The target was a STAS/SEC14 domain-containing protein from Flammeovirga, or possibly one domain of it. The binding site spanned several helices and loops, where hydrophobic side chains lay among acidic ones.

Target sequence: MEYELVYQSEYITNFWNAPNKILRTIWTTPISMPEEVYRQEVLSHLDITQKYAPQGMLVDSKNAYYNVMPETQDWINQKFVGVVADIGLTKVAWIVSEDFFAQISFDQFIDDAKDQQALKIQYFTNNEEAIEWLLK

Starting minibinder, 65 residues: MKYRLYIEIKEDGEIRNFIIEAENVEEKLKYVAKMFGLEPTVEDDIFHIYKDGRELYRIKITLLD

The predicted pose of the binder on its target:
Amino acid sequence: MEYELVYQSEYITNFWNAPNKILRTIWTTPISMPEEVYRQEVLSHLDITQKYAPQGMLVDSKNAYYNVMPETQDWINQKFVGVVADIGLTKVAWIVSEDFFAQISFDQFIDDAKDQQALKIQYFTNNEEAIEWLLK
Amino acid sequence: MKYRLYIEIKEDGEIRNFIIEAENVEEKLKYVAKMFGLEPTVEDDIFHIYKDGRELYRIKITLLD
Repeated sequence: MEYELVYQSEYITNFWNAPNKILRTIWTTPISMPEEVYRQEVLSHLDITQKYAPQGMLVDSKNAYYNVMPETQDWINQKFVGVVADIGLTKVAWIVSEDFFAQISFDQFIDDAKDQQALKIQYFTNNEEAIEWLLK
Repeated sequence: MKYRLYIEIKEDGEIRNFIIEAENVEEKLKYVAKMFGLEPTVEDDIFHIYKDGRELYRIKITLLD
């Protein structure tokens, strides 16, 4: 798979695979970070998602340790719903965090996203299986 | 409903806590534990999370209004 680096910050890295229209986003967050910085990174991720209009997203949270508060989860889901509808996104593959507590907060967000949208979200522990699923 | 999770990490005694929102907090914790290949048990309102018989986390759950 050939990827173009299309965005990089301290906390997220976005790769684009144009042939398959896959956006691969790697989140690397510490346990503690300013909430407003986290929200700005989420907006950056959504802006890129809107710009590239992927048919499938790979979200890699393996090294993401920041615990997302419920109010922020709600805020993310409100923004995400609009993007999903606008670009017609149908699949998100989520690489499970290695941090149990961060994953609990991500699962709360993911459960809400499944309930509010007609898209498939599936967990994986490795990128190869996630990519294989996205290409089906 | 919102809950506060008070978490003791058995390896070093570190205490973490954070707030979650869930319809069924016990089901959520069990689901994520299984995702990690961990073994959850519940005694009263206290979750014990094990790996290979060794307790990793002790979690107290408090309902918030």

The binder faced the site with its strands and one helix, covering the target's Phe100, Phe101 and Ile104. All structures here, and all verdicts on binding, came from computation rather than experiment. Each round mutated the best design so far, and only predicted improvements were carried forward.

Round 1 tried Y57K in the binder's fifth strand, where tyrosine rested against the target's Phe100 and Phe101. Predicted affinity decreased, and the complex could not be modelled reliably. A charged lysine was probably a poor partner for two aromatic rings.

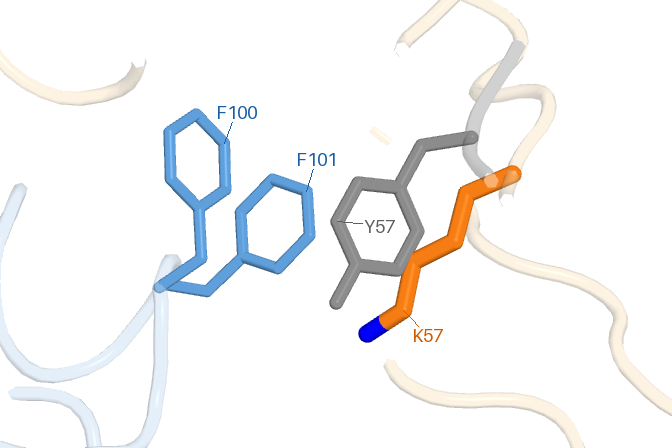
Y57K beside Phe100 and Phe101, with the old side chain gray, the new one orange and target residues blue. In every panel, a dashed line is a polar contact in that particular model; the description keeps to bonds found in a majority of the models.

Round 2 made E21R in the second strand. The glutamate touched target Pro70, hydrogen-bonded through its backbone to Gln108 and sat near Asp74. This mutation was expected to enhance affinity and was kept. Arginine preserved the first two contacts and formed salt bridges with Asp74 and Asp112, apparently turning repulsion into attraction.

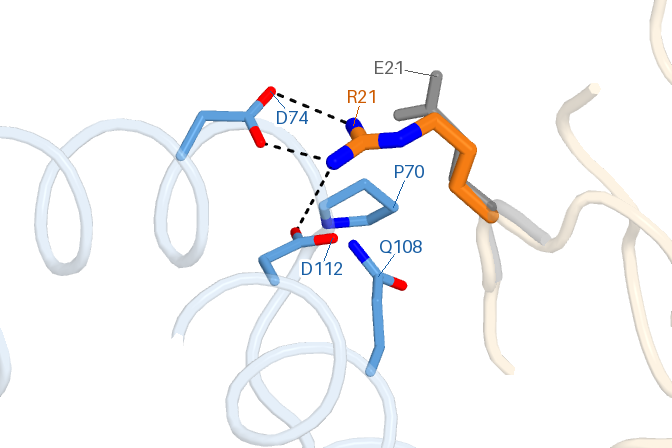
E21R with target Pro70, Asp74, Gln108 and Asp112.

In round 3, V32Q replaced a helix valine nestled against target Phe100, Gln103, Ile104 and Asp107. Predicted affinity held about steady, so valine stayed. Glutamine hydrogen-bonded to the Phe100 backbone but lost Gln103 and Asp107, perhaps an even trade.

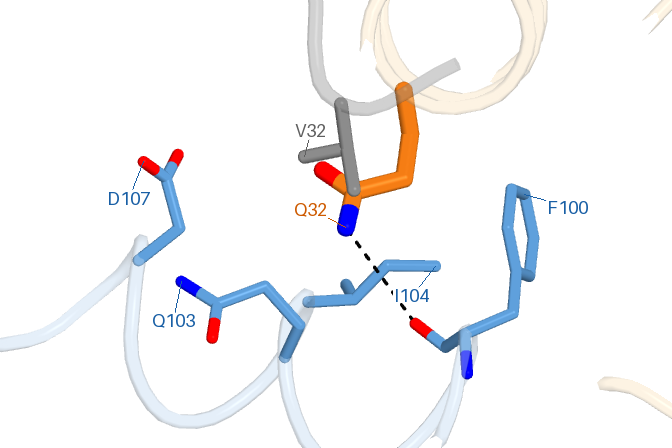
V32Q with target Phe100, Gln103, Ile104 and Asp107.

Round 4, Y57G, removed the ring lying against target Phe100 and Phe101. The variant was expected to be a much weaker binder, and its placement was uncertain. With no side chain, glycine presumably left both phenylalanines partly uncovered.

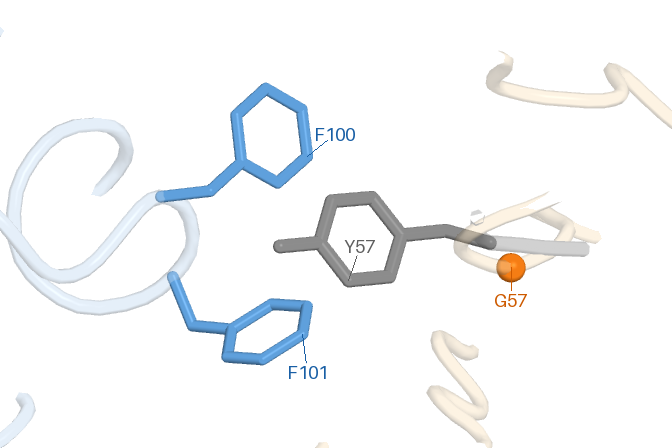
Y57G laid onto the earlier design's pose, with target Phe100 and Phe101.

Round 5 combined I9Y+F36Y+D45N. Binder Ile9, in the first strand, touched target Phe101; helix residue Phe36 lay along target Val96 through Phe100 and Gln103; loop residue Asp45 had no lasting contact. Together the mutations were expected to reduce affinity. Tyr9 still met Phe101 and Tyr36 hydrogen-bonded to the target backbone at Ser97 and Asp99, but binder Arg16, Phe18 and Met35 lost some packing. No single mutation could be blamed.

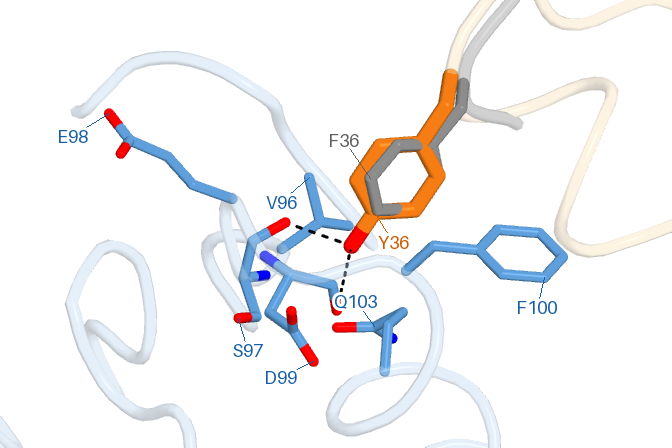
F36Y with target Val96 through Phe100 and Gln103.

Round 6 paired I7L+K28V, changing a first-strand isoleucine touching target Phe101 and a helix lysine salt-bridged to Asp107 and Asp111. Predicted affinity decreased sharply, with no trustworthy bound structure. Valine cannot form those bridges, a plausible cause, although the leucine may have contributed.

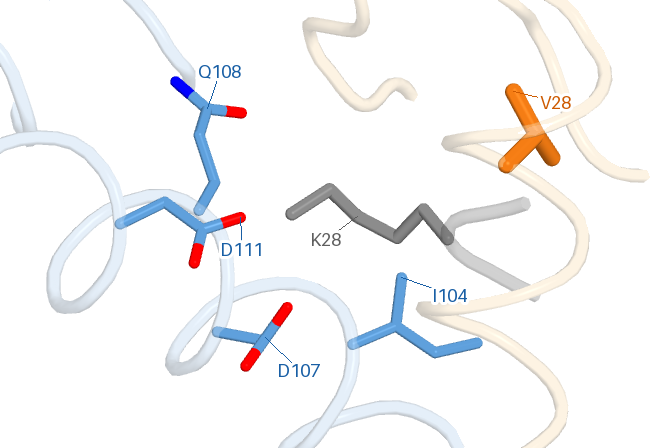
K28V laid onto the earlier design's pose, with target Ile104, Asp107, Gln108 and Asp111.

Round 7 tested I49V at a fourth-strand position without steady target contact. Predicted affinity increased, and this became the best design so far. Valine only grazed target Phe100, so the contacts did not explain the gain.

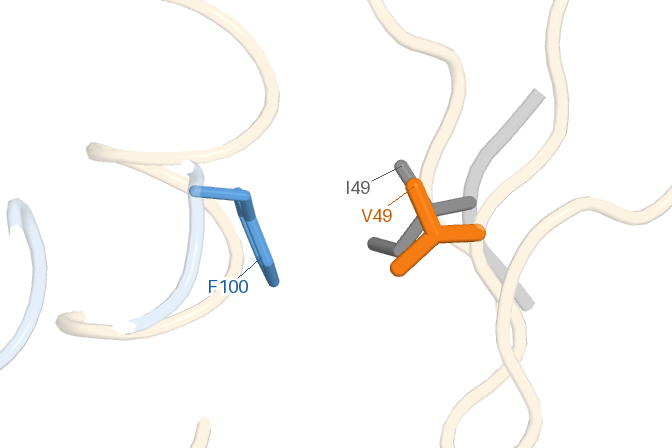
I49V with target Phe100.

Round 8 brought I20V to the second strand, where isoleucine leaned on target Ile104. Affinity was expected to stay much the same, and the mutation was set aside. Valine just brushed Pro70, Ile104 and Gln108, suggesting that the missing methyl group mattered little.

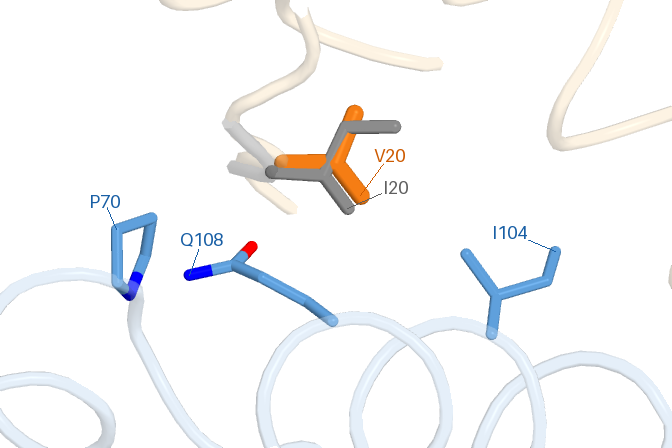
I20V with target Pro70, Ile104 and Gln108.

In round 9, F36H swapped the helix ring covering target Val96, Glu98, Asp99, Phe100 and Gln103. The result was expected to be a weaker binder. Histidine hydrogen-bonded to the Ser97 backbone but packed only against Phe100 and Gln103. The smaller, more polar ring probably gave up more than the bond repaid.

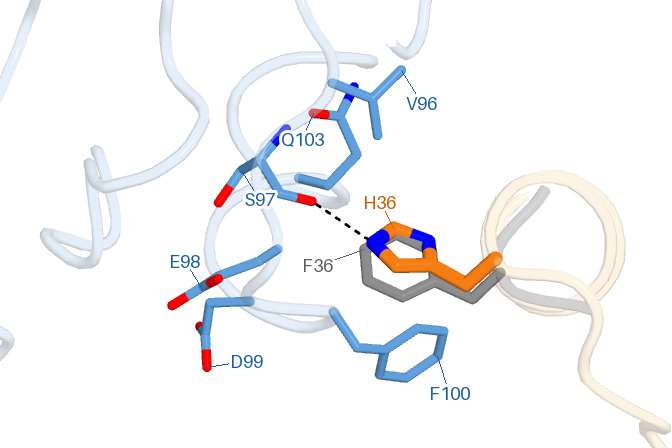
F36H with target Val96 through Phe100 and Gln103.

Round 10 tried Y57H on the tyrosine beside target Phe100 and Phe101. It was expected to reduce affinity greatly, and no dependable binding geometry emerged. Taken with lysine and glycine, histidine suggested that this position needed a large, mostly hydrophobic ring.

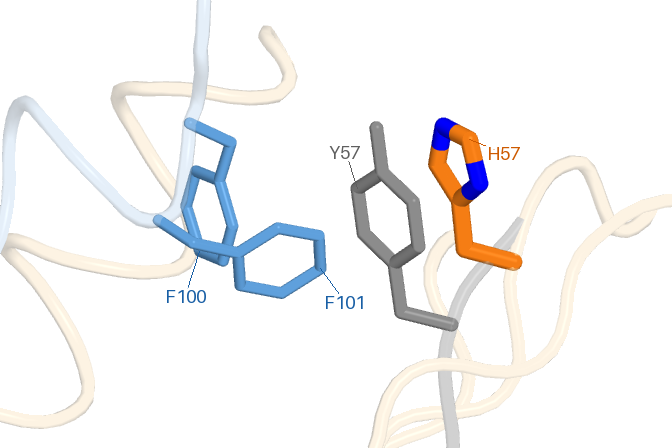
Y57H laid onto the earlier design's pose, with target Phe100 and Phe101.

Round 11 made I9Y+Y31K. Binder Ile9 contacted target Phe101, while Tyr31, on the helix, lay against target Asp107. Predicted affinity increased, and both mutations were kept. Tyr9 stayed on Phe101, and Lys31 formed salt bridges with Asp107 and Asp111, although binder Arg16 lost its bridge to target Asp99. Positive charge likely suited the acidic patch, but neither mutation was tested alone.

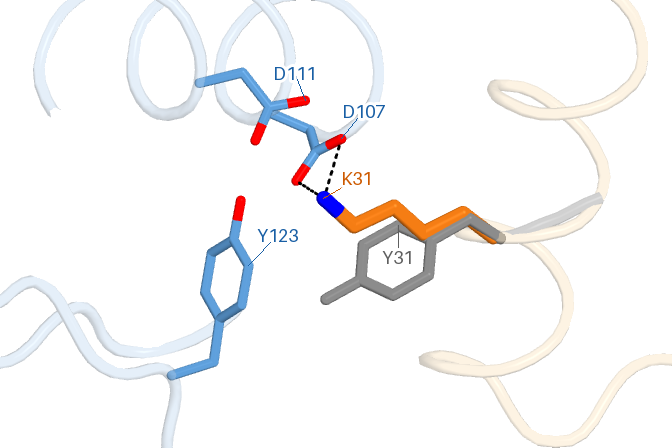
Y31K with target Asp107, Asp111 and Tyr123.

Round 12, I59V, shortened a fifth-strand residue touching target Phe101. There was little change in predicted affinity, so isoleucine remained. Valine still reached Phe101, which may be why.

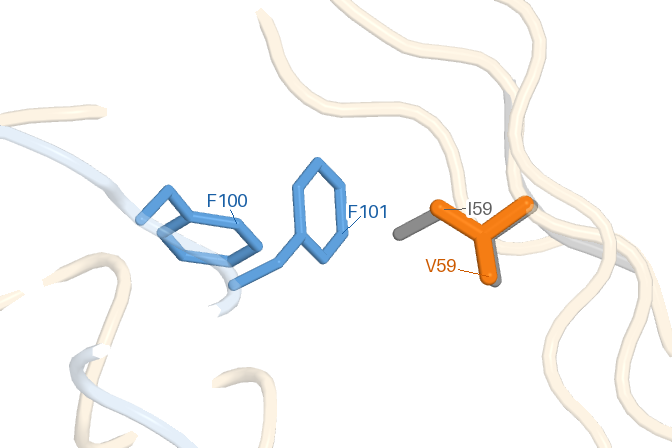
I59V with target Phe100 and Phe101.

Round 13 introduced M35L+P40V. Met35 on the binder's helix met target Gln103 and Tyr123, while Pro40 in its third strand had no persistent contact. The pair was expected to enhance affinity and was carried forward. Leu35 retained only Tyr123 and Val40 stayed off the interface, but binder Lys2 and Leu29 now reached target Pro70 and Phe100, respectively. The binder may have settled a little differently.

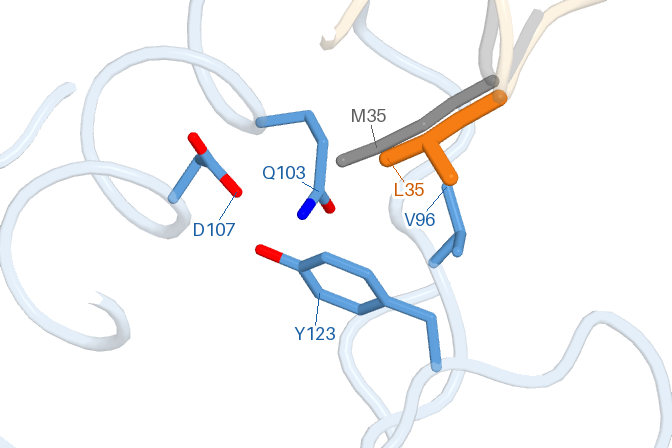
M35L with target Val96, Gln103, Asp107 and Tyr123.

In round 14, K31R exchanged the lysine that lay against target Asp107 and bridged to both it and Asp111. Predicted affinity decreased steeply. Arginine kept the bridges but not the packing, and other contacts disappeared, including the bridge from binder Arg21 to target Asp112. Its bulkier tip may have shifted the interface, though the contacts hardly explained so large a drop.

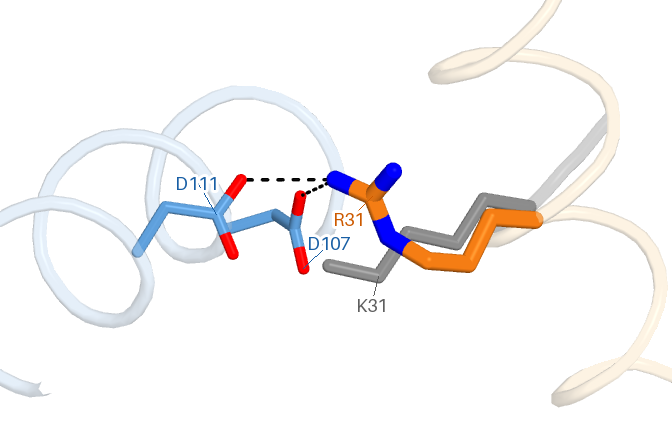
K31R with target Asp107 and Asp111.

Round 15 combined N17D+F18M+F36Y. In the binder's second strand, Asn17 had no stable contact and Phe18 touched target Ile31, Asn67 and Phe101; binder Phe36 covered target Val96 through Phe100 and Gln103. This variant was expected to be a stronger binder and became the best design so far. Asp17 stayed clear of the target, Met18 kept Asn67 and Phe101, and Tyr36 hydrogen-bonded to the Ser97 and Asp99 backbone. Binder Arg16 also engaged target Tyr65, Asp99 and Phe101. Since Tyr36 made the same bonds in round 5, the accompanying residues probably mattered.

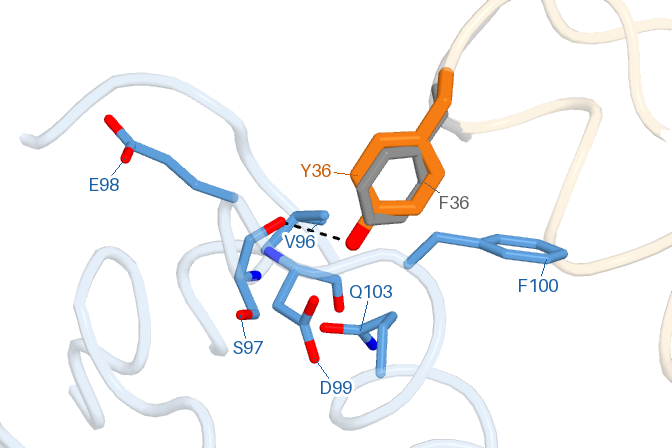
F36Y with target Val96, Ser97, Glu98, Asp99, Phe100 and Gln103.

Round 16 tested R16L+V32E. Second-strand Arg16 touched target Ile31 and Phe101, bonded to the Tyr65 backbone and bridged to Asp99; binder Val32 sat against target Phe100, Gln103, Ile104 and Asp107. A large decrease in predicted affinity followed. Leu16 kept only Phe101, and Glu32 put negative charge near Asp107. Lost polar contacts and new repulsion could both have contributed.

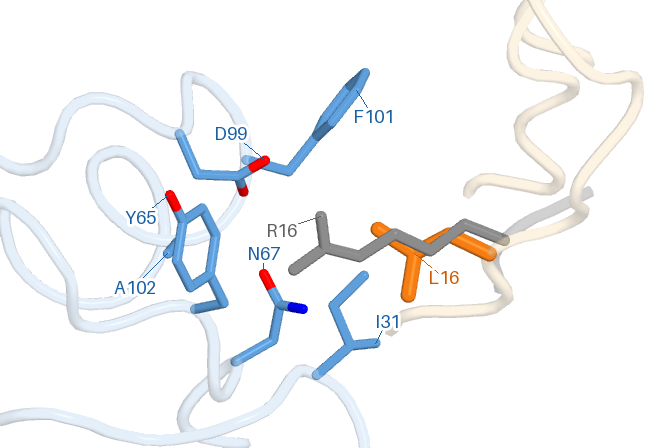
R16L with target Ile31, Tyr65, Asp99 and Phe101.

Round 17 made R16L+I20E+L29I, changing the same arginine along with binder Ile20 and helix residue Leu29, both touching target Ile104. The combination was expected to reduce affinity. Leu16 again met only Phe101, Glu20 kept Ile104 and hydrogen-bonded to target Gln73, and Ile29 merely skimmed Phe100 and Ile104. Losing arginine was a likely factor, but it was never isolated.

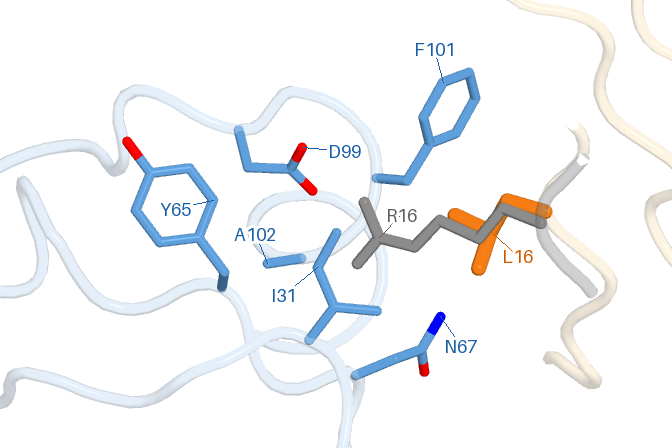
R16L with target Ile31, Tyr65, Asn67, Asp99, Phe101 and Ala102.

Round 18, K31E, reversed the charge of the lysine paired with target Asp107 and Asp111. Predicted affinity decreased. Glutamate made no lasting target contact, presumably because the aspartates repelled it.

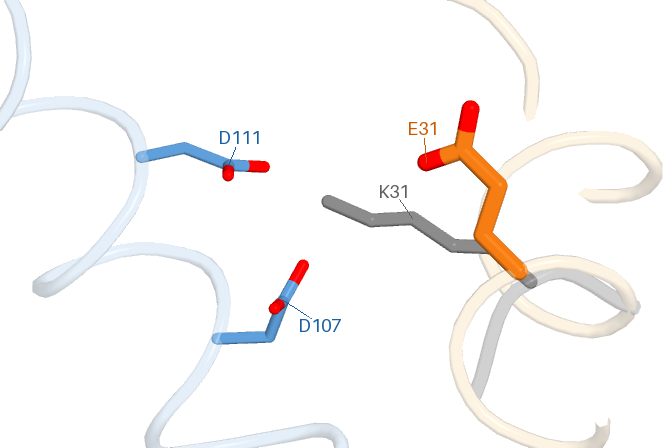
K31E with target Asp107 and Asp111.

The best design overall came from round 15. It carried I9Y+N17D+F18M+E21R+Y31K+M35L+F36Y+P40V+I49V, had a confidently modelled interface and was expected to be a much stronger binder than the start.

Final sequence: MKYRLYIEYKEDGEIRDMIIRAENVEEKLKKVAKLYGLEVTVEDDIFHVYKDGRELYRIKITLLD

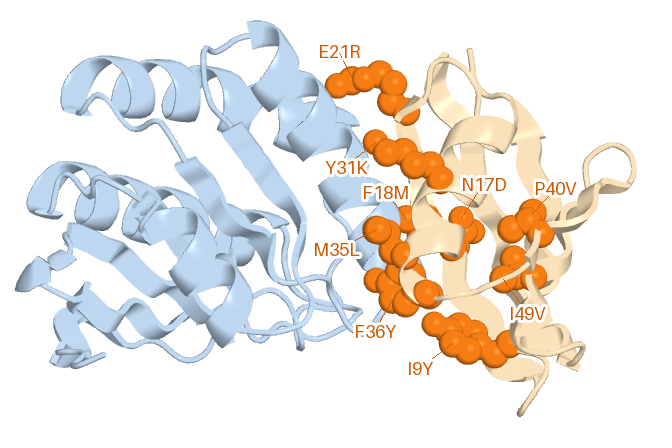
The final complex, with the target pale blue, the binder pale orange and side chains that differ from the start as orange spheres.

For this target, the predictions favored a hydrophobic cover over Phe100, Phe101 and Ile104, supplied by binder residues including Ile7, Tyr9, Met18, Leu29, Val32 and Tyr57. Tyr57 tolerated none of the replacements tried, and position 36 suited phenylalanine or tyrosine along the target's loop. Valine was acceptable at binder positions 20 and 59, as was glutamine at 32.

Around that core, they favored positive charges facing the target's acids: binder Arg21 toward Asp74 and Asp112, Lys31 and probably Lys28 toward Asp107 and Asp111, and probably Arg16 toward Asp99. They argued against acidic side chains beside those aspartates, histidine in place of the large rings at 36 and 57, and arginine as a stand-in for lysine at 31.